Q: The target is an N-acetyltransferase domain-containing protein. Here are its sequence and the starting binder's.
Target sequence: MISYTIRQGRAGDAAALASVEAECFPAAEAATAEEIGERLSVYPTHFLLLYRDGKLAGFIDGMVTDEKDLRDEMYEKASLHNEKGAWQMIFGLNTIPPFRREGCAGRLIEAFKKQAKEEGRKGMVLTCKDRLVHYYARFGFENEGVSTSTHGHVVWYQMRLTF
Starting binder: RRIYRNFFEDPYADVLFDFFVKEKGVPEEEVLAVLRSESFFELFEKYIEEGPEAAYEALKEILRR

Co-folded model of the target and the binder:
Amino acid sequence: MISYTIRQGRAGDAAALASVEAECFPAAEAATAEEIGERLSVYPTHFLLLYRDGKLAGFIDGMVTDEKDLRDEMYEKASLHNEKGAWQMIFGLNTIPPFRREGCAGRLIEAFKKQAKEEGRKGMVLTCKDRLVHYYARFGFENEGVSTSTHGHVVWYQMRLTF
Amino acid sequence: RRIYRNFFEDPYADVLFDFFVKEKGVPEEEVLAVLRSESFFELFEKYIEEGPEAAYEALKEILRR
Repeated sequence: MISYTIRQGRAGDAAALASVEAECFPAAEAATAEEIGERLSVYPTHFLLLYRDGKLAGFIDGMVTDEKDLRDEMYEKASLHNEKGAWQMIFGLNTIPPFRREGCAGRLIEAFKKQAKEEGRKGMVLTCKDRLVHYYARFGFENEGVSTSTHGHVVWYQMRLTF
Repeated sequence: RRIYRNFFEDPYADVLFDFFVKEKGVPEEEVLAVLRSESFFELFEKYIEEGPEAAYEALKEILRR
């Protein structure tokens, strides 16, 4: 019987989350413990860590803000986090390869929705490539069109879930 | 840096799985094995850059290896 548990992040989780990044991305692209630690130092409770049979399988994270649109600067400046803000941003959602296709991403998304709703947020915002718009729509996100983001010189679509 | 946009690899695995299994009829176990391997990045890149049909051609090549 497979057991899935989710807990909030803590400042000490940076190394474990960096290990998840390293399993998910080529080494040149994976976030470092230092980079993850900067976010964890500011909004640790807005990281949700998923454990599968006691093993860290993945995580979801993002800051809270009163700004309605997700901006590239938010990825770079953890200090823009506003714990009293109306919108839960989503920056990352990762599952290690062995546990793909077990619904881990869905479990993390639903848990983040539940937490944001219980905290009284208006909703959640993410940006994604056009090929994932239909995927996030399954969780109640609506496509708001092309984002102003220029990250990576590619087109990003902003999606919003309103409670 | 691409890490600021975090690859949502599980969502892409879900999208590719549905396409390969439901639309192309590839056996579920074969698709799952590839999606859980390093070959996933090759499929992911083809899908992002060239679309689902290119990803399918890449999958067929990977399965012949």
Structures and outcomes alike are computed by a structural model, so every effect discussed here is likely but unmeasured. The first step is F8Y, in a binder loop. What does F8 do, and what does the swap change?

A: The binder's F8 only grazes the target's L93. The swap is predicted to leave binding about where it was, so F8 stays. In the model, Y8 hydrogen-bonds through its side chain to the backbone of the target's F91 and lies against F91, G92 and L93. The contacts don't explain why this brings no predicted gain.

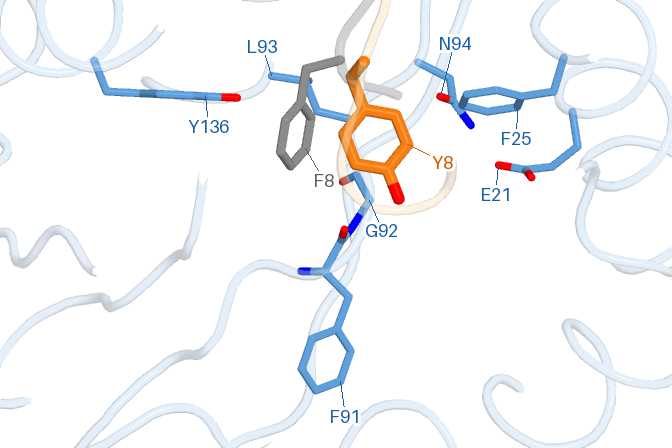
Close-up of F8Y, with the old side chain in gray, the new one in orange and target residues, including F91, G92 and L93, in blue. These views use one predicted model apiece and draw its polar contacts as dashes; the text follows the consensus of the predictions, so the two can differ.

Q: Next is L35Q, in the binder's helix 3. What is L35's part?

A: Its backbone hydrogen-bonds to the target's R100; its side chain has no listed contact. L35Q is predicted to impair binding, and L35 stays. The model doesn't settle on a reliable placement for the variant, so no new contacts can be read. The old contact doesn't explain the loss either, since glutamine has the same backbone to offer.

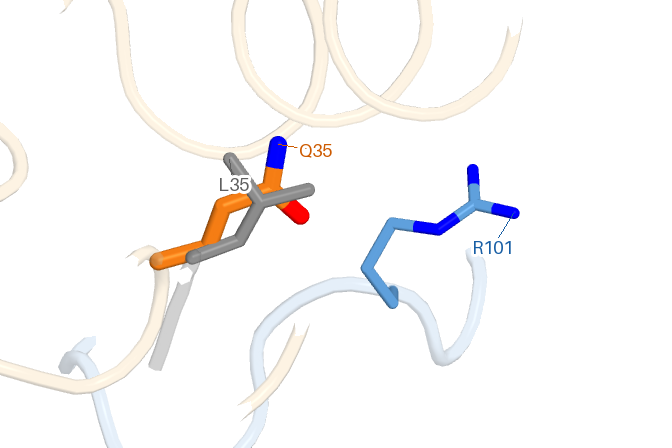
Close-up of L35Q near the target's R101.

Q: The next step is Y47G, in helix 4 of the binder. What does Y47 touch?

A: Y47 lies against the target's R131 and hydrogen-bonds to it through its backbone. Removing the side chain is predicted to make no real difference to binding, and Y47 stays. G47 hardly meets R131, but the binder's I48 picks up a backbone hydrogen bond to R131 and E49 a salt bridge with K129. Meanwhile N6 loses its packing on F91, D10 its bond to R101's backbone, and P11 its contact with L132. Gains and losses may roughly cancel.

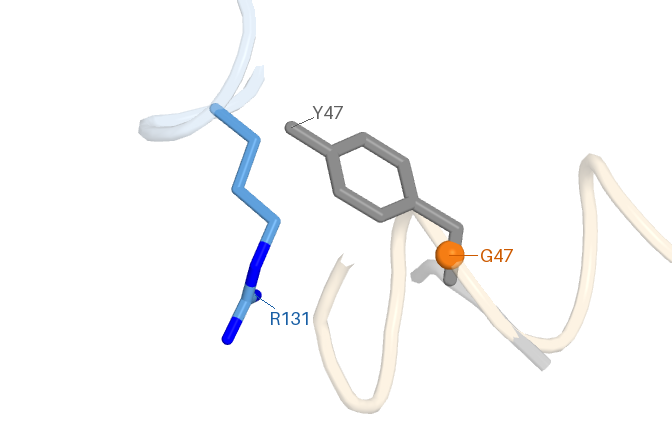
Close-up of Y47G beside the target's R131.

Q: Now three swaps together: R5N + D10Y + A13R, the first in helix 1 and the others in helix 2. What do the old residues do?

A: R5 packs against the target's Y75, and A13 against R100. D10 does more: its side chain hydrogen-bonds to T95 and to the backbone of R101 and A105. The trio is predicted to impair binding, so none is kept. The variant has no dependable modelled contacts. One plausible cause is that R13 would put a positive charge beside the target's positive R100, but the step can't separate the three.

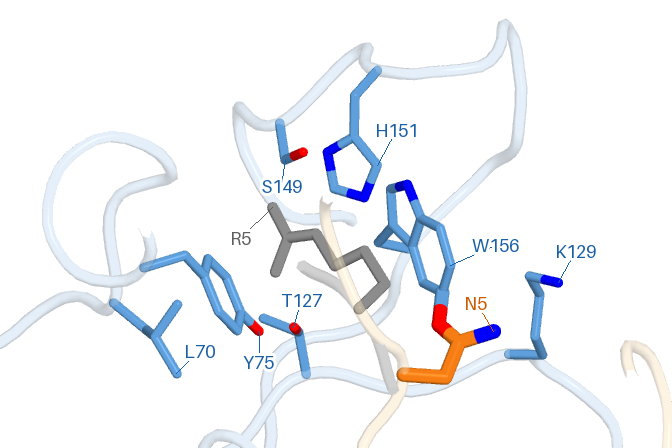
Close-up of R5N, with target residues including Y75, H151 and W156.

Q: What about F8L + V15I + L35Y, in the loop, helix 2 and helix 3?

A: F8 grazes the target's L93, V15 lightly meets R131 and L132, and L35 offers its backbone to R100. Together the swaps are predicted to impair binding, and the current lead is unchanged. Again the model gives no trustworthy arrangement to read. The old contacts are too slight to explain the result or to single out one swap.

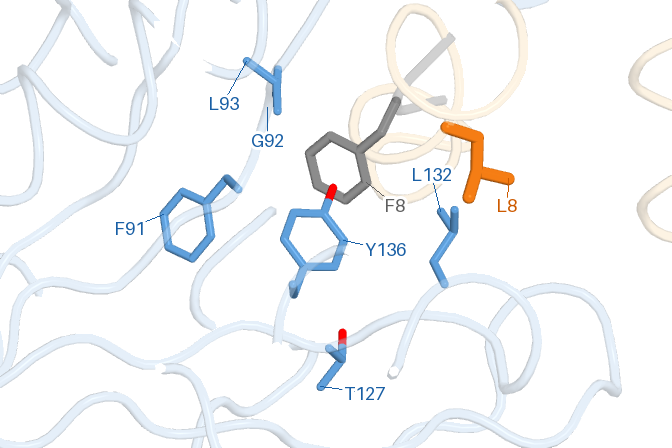
Close-up of F8L, with target residues including L93, L132 and Y136.

Q: The next step is P11S + F17L + R36K. P11 and F17 sit in helix 2, R36 in helix 3. What is at stake?

A: P11 packs against the target's A105, L132 and Y135, and F17 against R101. R36 lies on P97 and P98 while its side chain hydrogen-bonds to the backbone of P98 and R100. The combination is predicted to impair binding, and all three old residues stay. No new contacts can be trusted. Serine is smaller and more polar than proline, so it may fill the greasy spot by L132 less well, though any of the three could be responsible.

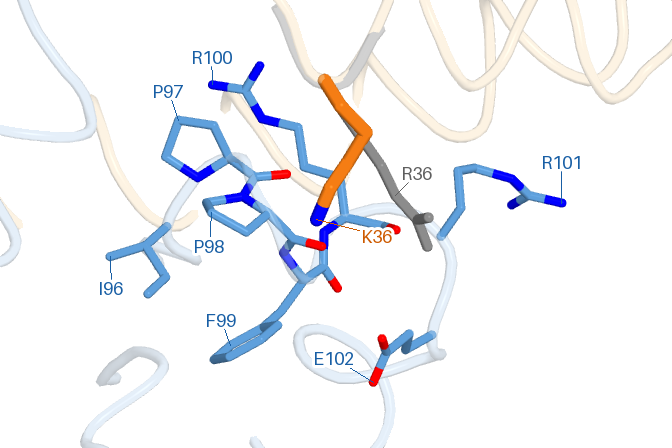
Close-up of R36K, laid onto the earlier design's pose, with target residues including P97, P98 and R100.

Q: Then R5E + F7Y + P11V, in helix 1, the loop and helix 2?

A: R5 rests on the target's Y75, F7 just reaches L93, and P11 packs against A105, L132 and Y135. This set is also predicted to impair binding, and nothing carries forward. The model leaves the variant's contacts uncertain. Glutamate is shorter than arginine and opposite in charge, which may cost the contact with Y75, but the other swaps can't be cleared.

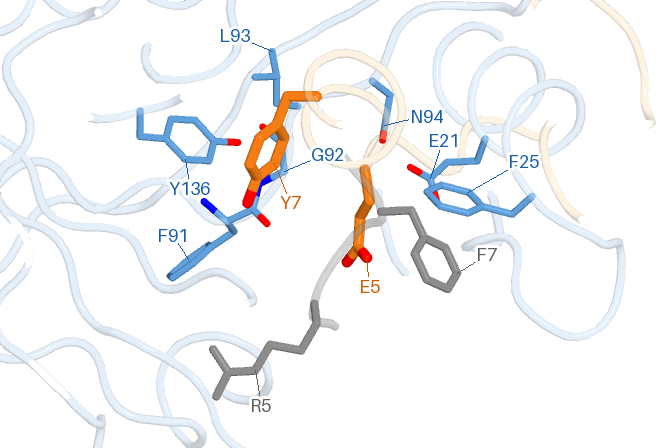
Close-up of F7Y and R5E, laid onto the earlier design's pose, with target residues including F25, L93 and Y136.

Q: Next, R2T + F8P + D10Y. R2 is in helix 1. What do these three hold?

A: R2 packs against the target's E29, F8 touches L93 lightly, and D10 makes its hydrogen bonds to T95 and to the backbone of R101 and A105. The trio is predicted to impair binding, so the current lead stands. No reliable new contacts emerge. A likely factor is that tyrosine, bulky and uncharged, can't replace a compact acid at position 10, though the swaps are not tested apart.

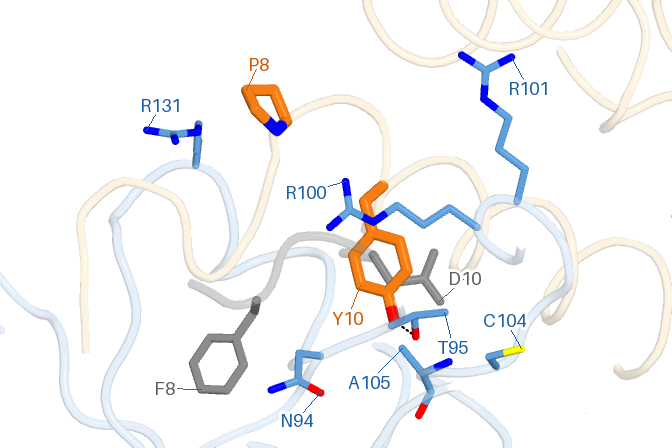
Close-up of D10Y and F8P, with target residues including T95, R101 and A105.

Q: Position 47 again, this time Y47E alone. What happens beside R131?

A: Y47 packs against the target's R131 and gives it a backbone hydrogen bond. Y47E is predicted to improve binding, and it joins the current lead. E47 still lies against R131 and now forms a salt bridge with it. The binder's Y12 also comes to rest on R131, while N6 loses its packing on F91. The simplest reading is that a negative side chain suits a positive neighbor.

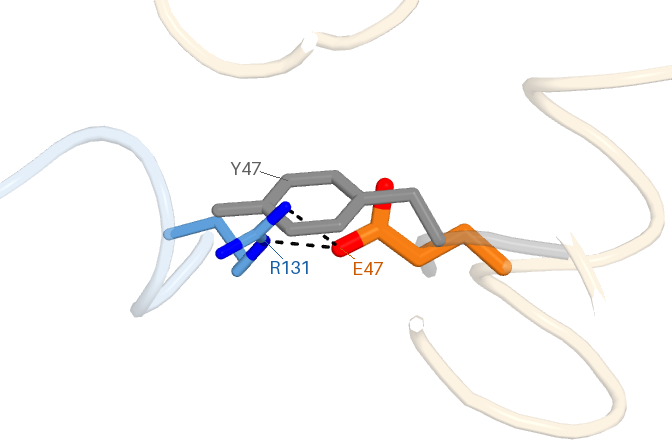
Close-up of Y47E beside the target's R131.

Q: With E47 in place, the next step is N6G + F8R + Y12D, in helix 1, the loop and helix 2. What do the old residues do now?

A: N6 hydrogen-bonds through its side chain to the backbone of the target's T127 and packs against W156. F8 has no steady contact, and Y12 lies on R131 and L132. The combination is predicted to impair binding severely, so all three revert. The variant's placement is unreliable. Aspartate is too small and too polar to pack on L132 as tyrosine does, which may contribute, but the blame can't be divided.

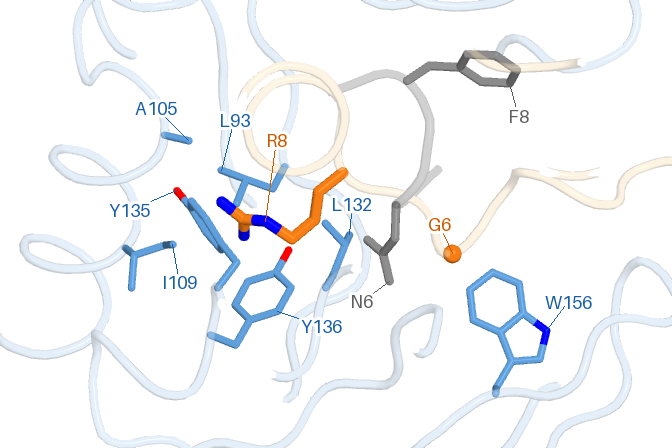
Close-up of F8R and N6G, laid onto the earlier design's pose, with target residues including L93, Y136 and W156.

Q: And F8D + D10L + R36K?

A: F8 still lacks a steady partner. D10 packs on the target's T95 and A105 and hydrogen-bonds to the backbone of R101 and A105; R36 packs on P97 and bonds to R100's backbone. Together the swaps are predicted to impair binding by a wide margin, and none is kept. No new contacts are clear. Leucine's side chain can't hydrogen-bond, so D10L probably gives up D10's bonds, though its share of the loss is unknown.

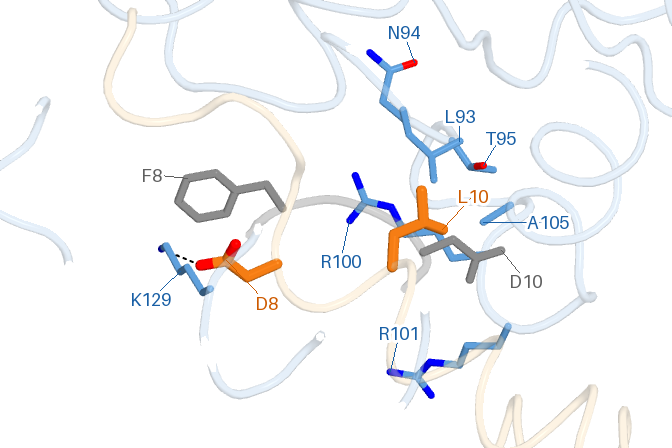
Close-up of D10L and F8D, with target residues including L93, T95 and R101.

Q: The next step is R2N + I48V + P52E, in helices 1, 4 and 5. What is there beforehand?

A: R2 packs against the target's E29, I48 has no steady contact, and P52 just brushes R131. The trio is predicted to improve binding greatly, and all three swaps enter the current lead. N2's backbone hydrogen-bonds to H151, V48 packs on K129, and E52 lies on R131 in a salt bridge. The new acid facing R131 offers a sensible reason, but the step doesn't isolate it.

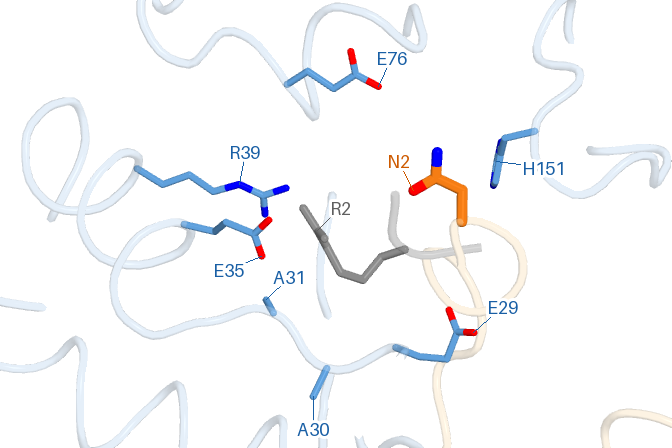
Close-up of R2N, with target residues including E29, E76 and H151.

Q: N6G and F8R return, now with E9P from helix 2. What do the old residues touch in this lead?

A: N6 hydrogen-bonds to the target's Y75 and T127 and packs on W156. F8 now packs on L93, C128, L132 and Y136, and E9 on C24, N94 and R100. The trio is predicted to improve binding, and it is carried forward. G6 keeps only a faint touch on W156. R8's side chain hydrogen-bonds to Y136 and to the backbone of I90, F91 and T127, and it packs on L93. P9 keeps E9's contacts, and V15 gains L132. Arginine's many hydrogen bonds may outweigh those lost with N6, though the credit is shared.

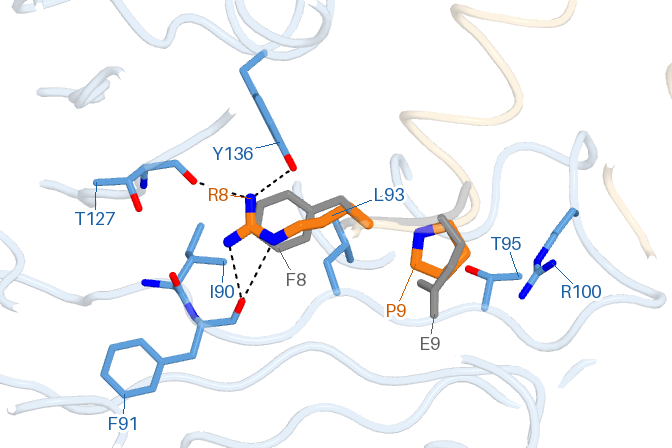
Close-up of F8R and E9P, with target residues including F91, T127 and Y136.

Q: What does R5V + F7G + P9I do to this lead?

A: R5 forms salt bridges with the target's D72 and E76 and packs on Y75 and H151. F7 packs on F25, and P9 on C24, N94 and R100. The set is predicted to impair binding severely, so it is dropped. V5 still rests on Y75 and H151, G7 makes a backbone-to-backbone bond with L93, and I9 shifts to F25. R8 loses Y136, and D10 trades its bonds to the backbone of R101 and C104 for one to T95. Valine has no charge to pair with D72 and E76, a probable part of the loss.

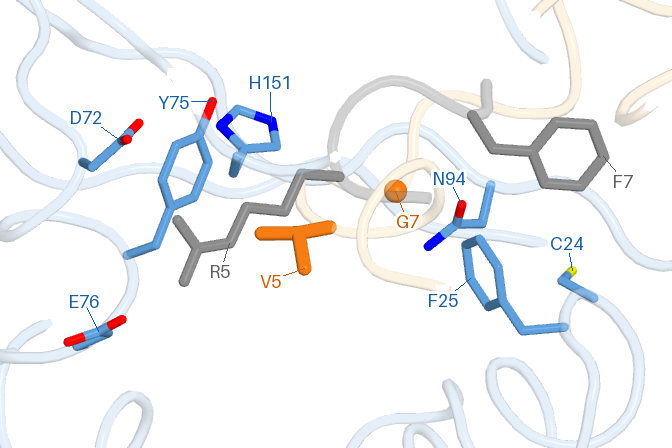
Close-up of R5V and F7G, with target residues including F25, D72 and E76.

Q: Then N2R + R5E + R36K?

A: N2 packs on the target's H151, R5 pairs with D72 and E76, and R36 packs on P97 and P98 while bonding to R100's backbone. This step, too, is predicted to impair binding by a large amount, and the current lead holds. R2 returns to E29. E5 pairs with R39 but sits near the like-charged D61, and K36 makes only light contact. Losing the positive charge opposite D72 and E76 is a likely contributor, not a proven one.

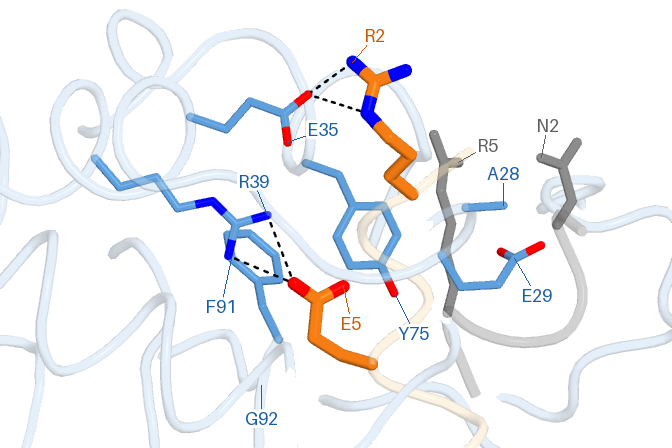
Close-up of R5E and N2R, with target residues including E29, R39 and Y75.

Q: And F7L + R8K + L32H, the last of these in helix 3?

A: F7 packs on the target's F25, L32 on R101, and R8 makes its set of hydrogen bonds. The combination is predicted to impair binding greatly, and it is not kept. L7 stays on F25, and H32 only skims R101. K8 keeps L93 and the bond to F91's backbone but loses those to I90, T127 and Y136. Lysine's single amine can make fewer hydrogen bonds than arginine's larger group, which may explain part of the drop.

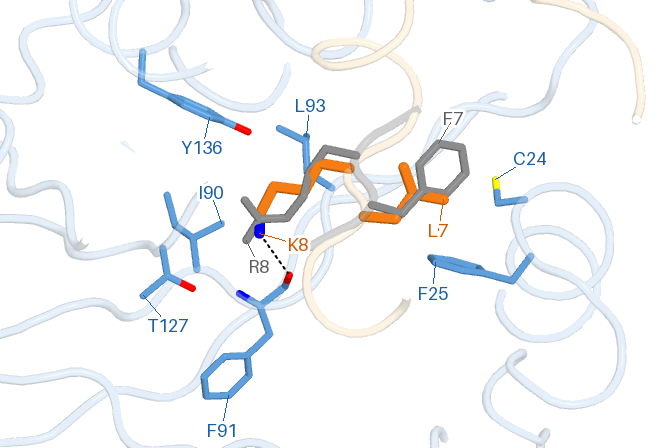
Close-up of R8K and F7L, with target residues including F25, F91 and Y136.

Q: Which design leads overall, and what does it carry?

A: The lead set by N6G + F8R + E9P is the overall best, and is predicted to bind far better than the start. It also carries Y47E, R2N, I48V and P52E.
Final binder: RNIYRGFRPDPYADVLFDFFVKEKGVPEEEVLAVLRSESFFELFEKEVEEGEEAAYEALKEILRR

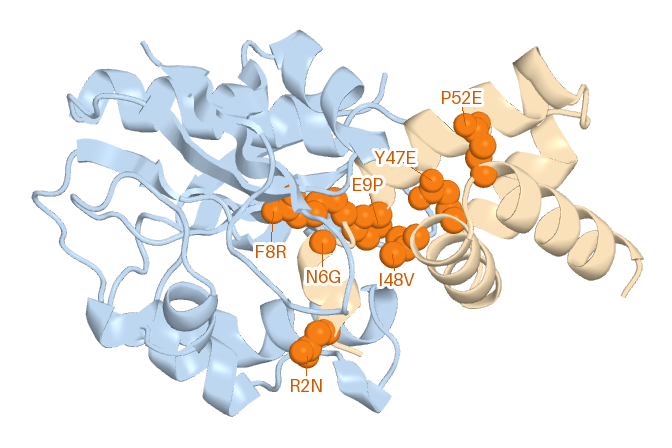
The whole final complex, with the target in pale blue, the binder in pale orange and the side chains that differ from the start as orange spheres.

Q: What, then, does this target want from a binder?

A: The predictions favor acids facing the target's R131. Y47E alone supports this, even with D130 close by, and E52 fits the same pattern within a group. They also favor a positive, long side chain at binder position 5, facing D72 and E76: asparagine, glutamate and valine there all appear in losing combinations.

Position 10 seems to need a compact acid to bond with the backbone around R101 and A105; tyrosine and leucine fare badly in company. Arginine at 36 looks better than lysine, again only from grouped swaps. At 8, arginine belongs to the best design but also to a failed trio, so its value may depend on its neighbors; tyrosine alone changes nothing.

Greasy or aromatic side chains suit F7, P11 and Y12, which meet F25, L93 and L132, though no swap there is tested alone. L35 is best left as leucine, for reasons the contacts don't show. Above all, avoid putting negative charge near D72 and E76, or giving up side chains that bond to the target's backbone.